# Designing a nanobody against a putative acetyltransferase

The target is a putative acetyltransferase from Gammaproteobacteria.

Target sequence: MVISIRRSQHEEGEELVAIWCRSVDATHDFLSAEYRAELEELVRSFLPEAPLWVAVNERDQPVGFMLLSGQHMDALFIDPDVRGCGVGRMLVEHALSMAPELTTNVNEQNEQAVGFYKKVGFKVTDALRWTIWGNRIRC

Starting nanobody, numbered sequentially along the chain: QVQLQESGGGLVQAGGSLRLSCKASGIFISYFILTWYRQAPGKERELVALIDPKGKPKTVDSVKGRFTISRDNVQNTVYLEMNNLKPEDTAVYYCNAFFVLSGYDYWGQGTQVTVSS

In silico complex, binder last:
Amino acid sequence: MVISIRRSQHEEGEELVAIWCRSVDATHDFLSAEYRAELEELVRSFLPEAPLWVAVNERDQPVGFMLLSGQHMDALFIDPDVRGCGVGRMLVEHALSMAPELTTNVNEQNEQAVGFYKKVGFKVTDALRWTIWGNRIRC
Amino acid sequence: QVQLQESGGGLVQAGGSLRLSCKASGIFISYFILTWYRQAPGKERELVALIDPKGKPKTVDSVKGRFTISRDNVQNTVYLEMNNLKPEDTAVYYCNAFFVLSGYDYWGQGTQVTVSS
């Protein structure tokens, strides 16, 4: 799979919501059905307008996305069907090409997110903040 | 550590005004839904006002026209301007920050607002 990274397009809103839904359903089974439905509606109103970086396949179809605030990664979501293919690492590397280091907040109860950030090379700097330094990642 | 710190509460006469502030640290509020709640003694916590990431506010009918929510993403702070205060506005006011994509939220410790007749 060849992956490229670009800015999101407004027309991709539903595709990005689908990635979010599949990712959350695979990792957040603790949410009540009512809350999950309310959350999805909020996400649907947010994602089409959000300034995202999107990972796309050879057919220009989204397979993952991230939201950045400067050097801080607010969110990272990967289609569960392509997990383990390096899409998350490629998005992190893209963010590092624009800044010397990257921070994110991770809830330690989200074991999947914690595992991913450790594998990519993030280090705990306080209870909720994790960082990775640029040029540390090698292929 | 994520912290939401409310301030600006106090004692005020009916008809008076107060401005509450909620300063965030450990998160960047830019993409959060920010909400003020209140809880009067013996009552359940109730939503008062919210403001979405785009800056669109909503207020409940009981405070419409009297309370205004706003956000300052540079100062990482959300505000509640409360005008024409009434004794029934007496409560502890709480700040809440909700991140849509994670589904997690954070709460402040609350600030007391007391409106005397």

All structures and changes in binding described here are computed, not measured.

## Design 1: K54H

Introducing K54H into the starting nanobody improves its predicted grip on the target. In CDR2, lysine only grazes the target's helical residues S45 and E49, whereas histidine rests against E49. The compact ring may settle on this surface more readily than a long, flexible chain. This design becomes the baseline.

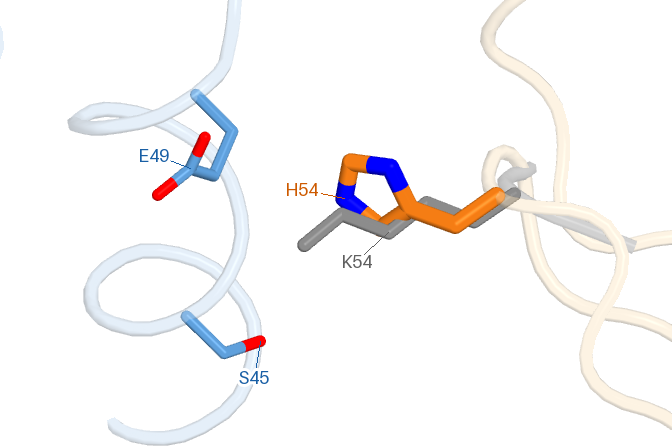
K54H beside target S45 and E49, with the old side chain gray, the new one orange and target residues blue. Only one of the repeated predictions is pictured each time, with dashes for its possible hydrogen bonds; the text counts only contacts that most of the models share.

## Design 2: G103D

G103D is predicted to hurt binding severely. This CDR3 glycine only brushes target W133, yet with aspartate no reliable binding pose emerges. The loop may need glycine's small size or backbone freedom, so G103 stays.

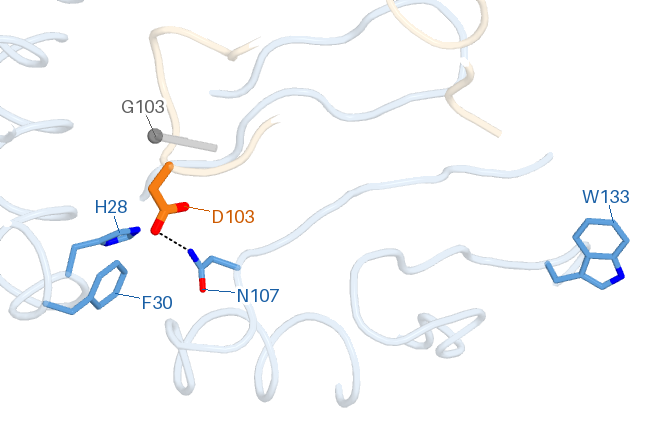
G103D with target H28, F30, N107 and W133.

## Design 3: F28L

With F28L, the nanobody is expected to bind much less strongly than the baseline. The CDR1 phenylalanine lies against target strand residues S69 and H72, while leucine reaches only S69. A new contact between binder Y106 and target N105 does not compensate. A flat ring seems to fit here better than a branched chain, and F28 is retained.

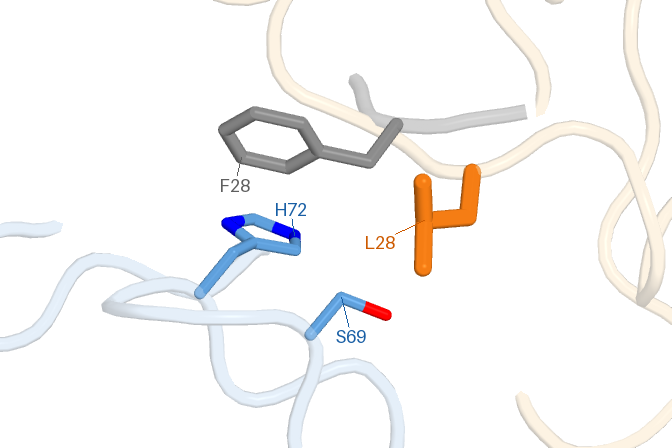
F28L next to target S69 and H72.

## Design 4: F98D

The F98D variant's affinity is estimated to be far below the baseline's. In CDR3, F98 covers target L39, a hydrophobic helix residue that offers a carboxylate little, and aspartate finds no lasting partner. Binder P53 also loses target F46, although binder H54 and Y106 gain contacts. The change is discarded.

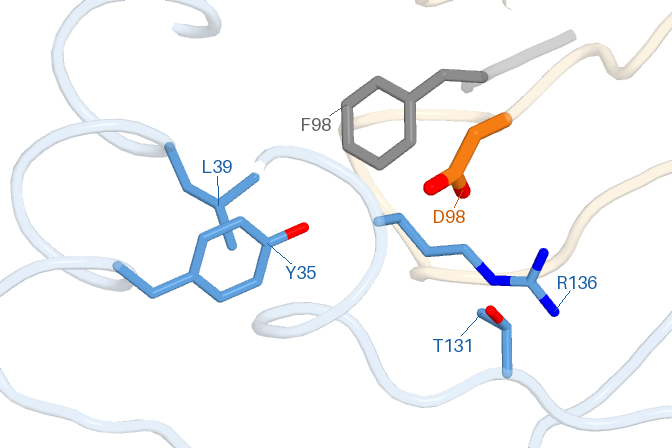
F98D with target Y35, L39, T131 and R136.

## Design 5: Y31M/F98V/V100M

Given Y31M/F98V/V100M, predicted binding drops sharply. In CDR1, Y31 touches target F46, P51 and L67, but methionine keeps only L67. In CDR3, V98 gives up target L39 and merely grazes W133, while M100 holds L42 and F46 but loses V43. The pose shifts as well. All the new residues are hydrophobic, so shape probably matters, though no single change can be blamed. The baseline stands.

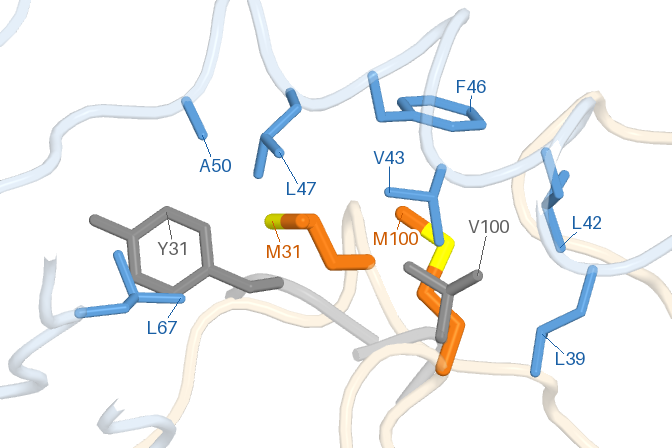
V100M and Y31M among target L39, L42, V43, F46, L47, A50 and L67.

## Design 6: F28S

For F28S, the prediction is greatly impaired binding. Serine loses target H72 and hardly reaches S69. The nanobody repositions, bringing its H54 against target S45 and F46 and its L101 against W20, without making up the loss. As with leucine, the missing ring is a plausible cause, and F28 stays.

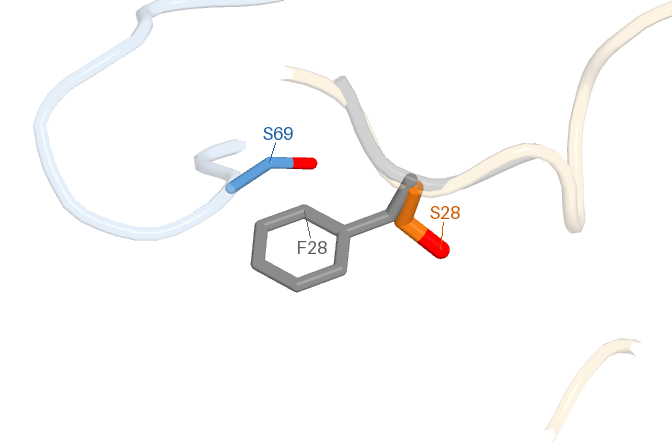
F28S near target S69, with the old binder superimposed on the new pose.

## Design 7: Y31F/G103H/Y104F

Adding Y31F/G103H/Y104F to the baseline greatly loosens its modelled grip. F31 keeps the tyrosine's partners and adds target A50. H103 meets target L31 and Y35, hydrogen-bonding to the latter, and CDR3 position 104 trades target R129 for the loop residues N105, V106 and N107.

Despite these and other gains, binder P53 loses target F46 and binder F98 loses L39. Those losses, or the removal of G103, may outweigh the new contacts, but the causes cannot be separated. None of the changes is kept.

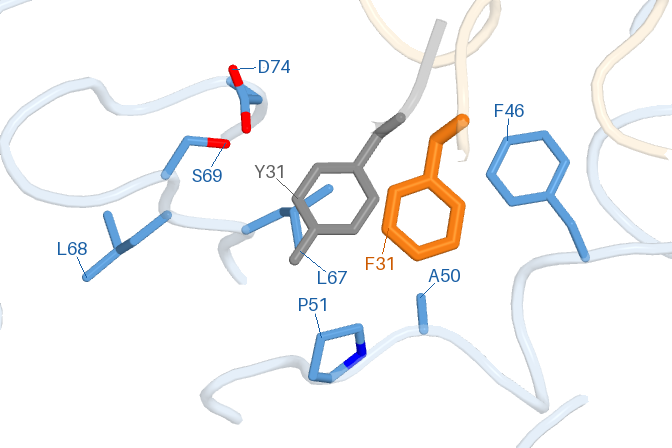
Y31F amid target F46, A50, P51, L67, L68, S69 and D74.

## Design 8: F99Y

F99Y appears, in the prediction, to damage binding badly. F99 in CDR3 sits against target strand residues L67, D74 and A75, and the tyrosine variant cannot be placed with confidence. The only addition is a hydroxyl, which may lack room or be costly to bury. Phenylalanine remains.

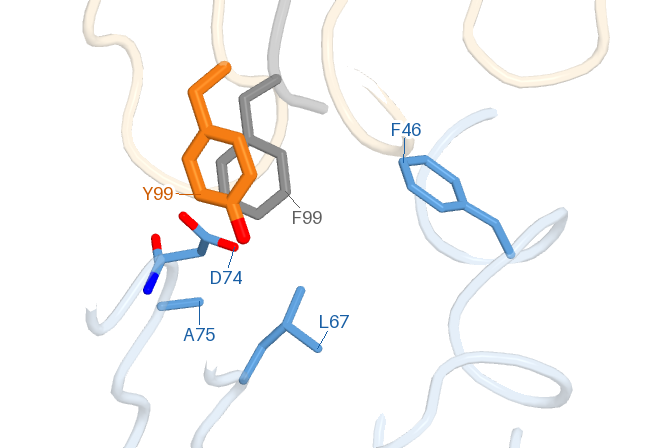
F99Y with target F46, L67, D74 and A75.

## Design 9: F98P/D105S

If the baseline receives F98P/D105S, it is predicted to bind far more weakly. Proline loses target L39 and may distort CDR3, while position 105 has no persistent target contact before or after. The pose moves, giving binder Y31 and H54 new partners but parting binder L101 from target A75. The result is consistent with a need for F98, without isolating it, and both changes are dropped.

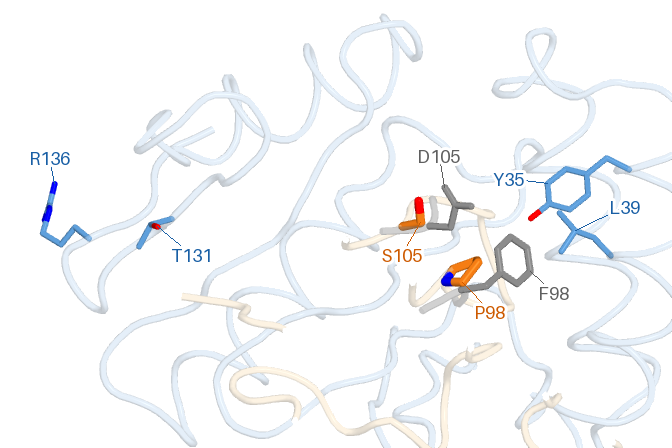
F98P/D105S with target Y35, L39, T131 and R136.

## Design 10: L50R/D105N

The estimated affinity of L50R/D105N is much lower than the baseline's. L50 in CDR2 only skims target C139, whereas arginine hydrogen-bonds to target Y35. Binder position 105 still has no stable partner. The contacts do not explain the loss, although the pose shifts, perhaps to accommodate the long, charged arginine. The baseline is unchanged.

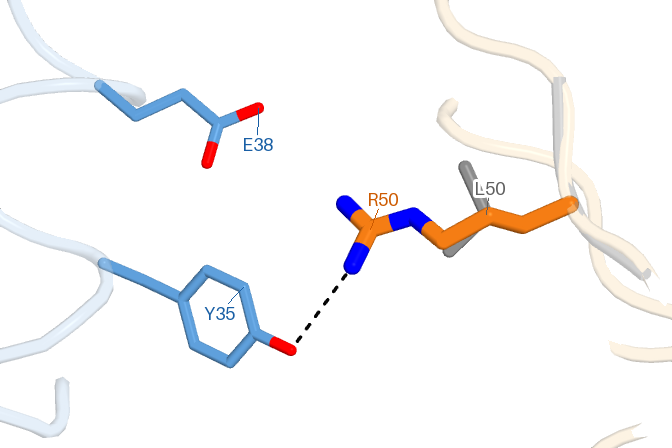
L50R near target Y35 and E38, with the old binder overlaid on the new pose.

## Design 11: L101Q

Computed binding falls steeply with L101Q. This CDR3 leucine fills a pocket formed by target V43, F46 and L47 from a helix and A75 and F77 from a strand, while its backbone hydrogen-bonds to target W20. Glutamine yields no dependable pose, probably because its polar amide is poorly suited to such hydrophobic surroundings. L101 is retained.

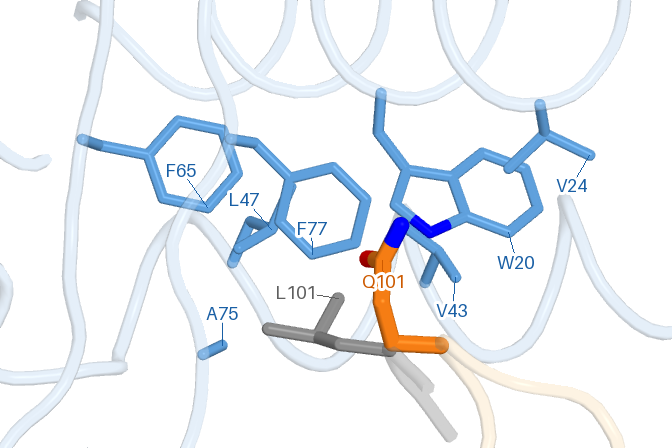
L101Q among target W20, V24, V43, L47, F65, A75 and F77, with the variant placed on the earlier design's pose.

## Design 12: Y31N/F32Y

The model indicates improved binding for Y31N/F32Y. N31 gives up target P51 but keeps F46 and L67. Next to it in CDR1, F32 had no consistent target contact, whereas Y32 lies against target D74 and hydrogen-bonds to it. Binder L101 also gains side-chain contact with target W20.

A tyrosine hydroxyl is a good partner for aspartate, which offers a likely explanation, although neither change is tested alone. Both enter the baseline.

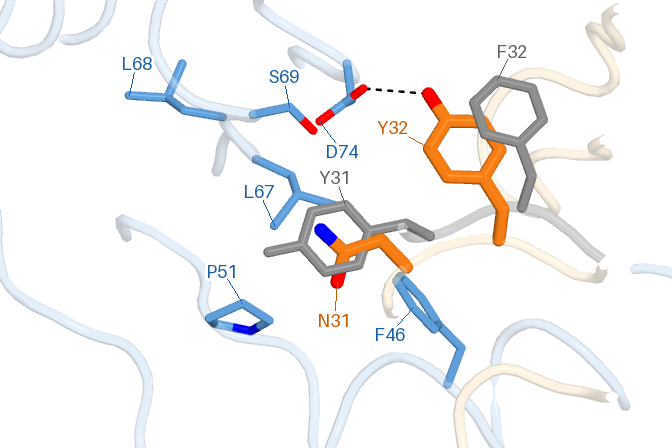
Y31N/F32Y with target F46, P51, L67, L68, S69 and D74.

## Design 13: F28R/Y32S/L101Q

Building F28R/Y32S/L101Q into the baseline drastically weakens its predicted hold, and no credible pose is found. The changes remove the F28 ring from target S69, the Y32 ring that reaches target D74, and the leucine in the pocket. L101Q alone was already disruptive, so little can be learned about the others. All are discarded.

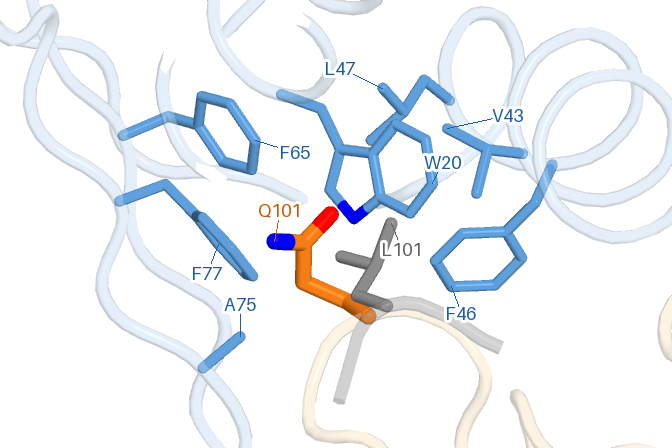
L101Q among target W20, V43, F46, L47, F65, A75 and F77, with the variant overlaid on the earlier design's pose.

## Design 14: P53A/L101A/Y104H

P53A/L101A/Y104H is expected to hurt binding. A53 touches target F46, as proline did. A101 preserves the backbone hydrogen bond to target W20, but its side chain reaches only F77. H104 meets target N105, giving up the tyrosine's contacts with V106 and N107, including a hydrogen bond to the N107 backbone.

Binder N31 gains hydrogen bonds to target S69 and D74, yet these do not offset the losses. The underfilled pocket is a likely contributor, and the baseline stays.

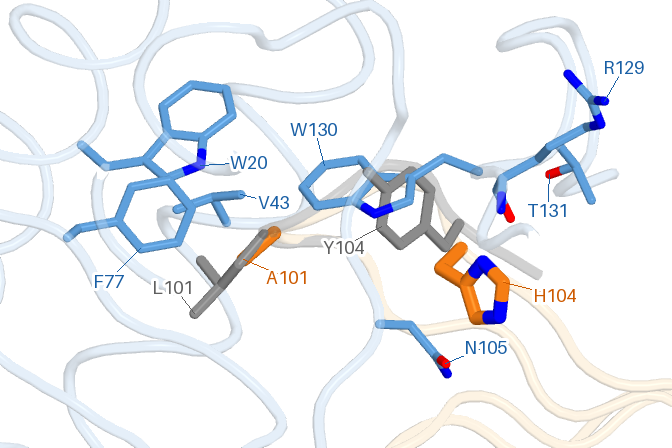
L101A and Y104H with target W20, V43, F77, N105, R129, W130 and T131.

## Design 15: P53F/Y104R/D105H

Once given P53F/Y104R/D105H, the nanobody is predicted to bind more strongly. F53 in CDR2 spans target S45 and F46, where proline touched only F46. R104 exchanges target V106 and N107 for N105, and H105, like the aspartate, has no lasting target contact. Binder N31 now reaches target P51.

Broader coverage of the helix may help, as may the more positive charge against an acidic target, but the contributions are not separated. This design becomes the baseline.

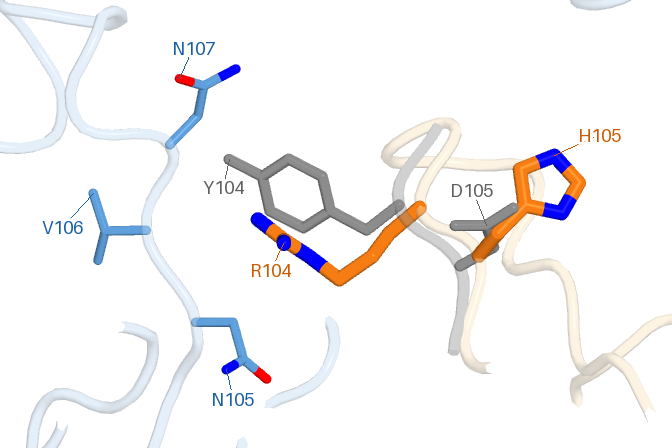
Y104R and D105H near target N105, V106 and N107.

## Design 16: F53L

The F53L variant has a lower estimated affinity than the baseline. Leucine keeps target F46 but loses S45, and neighboring binder H54 loses its hydrogen bonds to the side chain and backbone of S45. This single change suggests that the ring both covers the helix and helps position H54. F53 is kept.

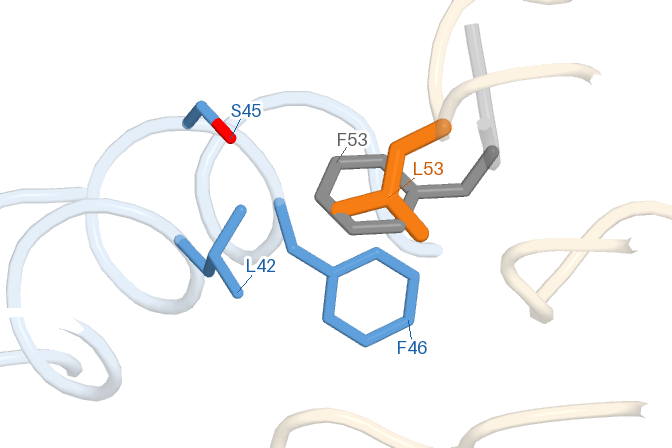
F53L beside target L42, S45 and F46.

## The final design and the target's preferences

Design 15 is the best overall, carrying Y31N/F32Y/P53F/K54H/Y104R/D105H. It has a confidently modelled interface and is predicted to bind far better than the starting nanobody.

Final sequence: QVQLQESGGGLVQAGGSLRLSCKASGIFISNYILTWYRQAPGKERELVALIDFHGKPKTVDSVKGRFTISRDNVQNTVYLEMNNLKPEDTAVYYCNAFFVLSGRHYWGQGTQVTVSS

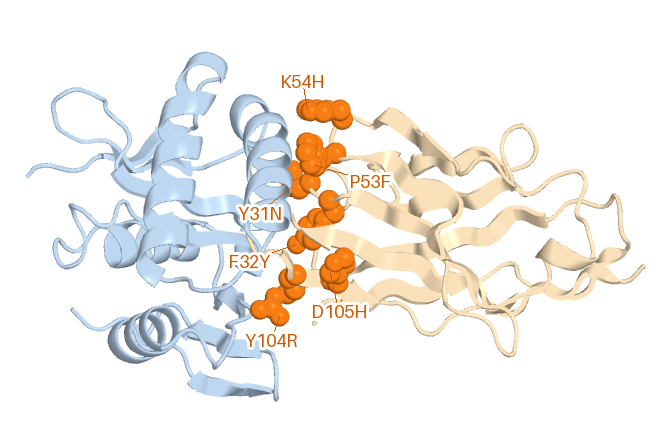
The final complex, with the target pale blue, the binder pale orange and side chains that differ from the start as orange spheres.

The predictions favor a hydrophobic CDR3 core. Binder F98 covers target L39, F99 lies against L67 and its neighbors, and V100 meets L42, V43 and F46. Binder L101 fills the pocket by target W20, L47 and F77, which appears to need a sizeable nonpolar side chain.

Around this core, they favor rings with well-placed polar groups: binder F28 at target S69, Y32 hydrogen-bonded to D74, and F53 and H54 along the helix at S45 and F46. Binder positions 31, 104 and 105 accept asparagine, arginine and histidine respectively, though only tested in combination with other changes.

They disfavor replacing binder F28, F98 or G103, adding a hydroxyl to F99, shrinking F53, or making L101 polar or small. New contacts elsewhere are not expected to make up for disturbing the hydrophobic core.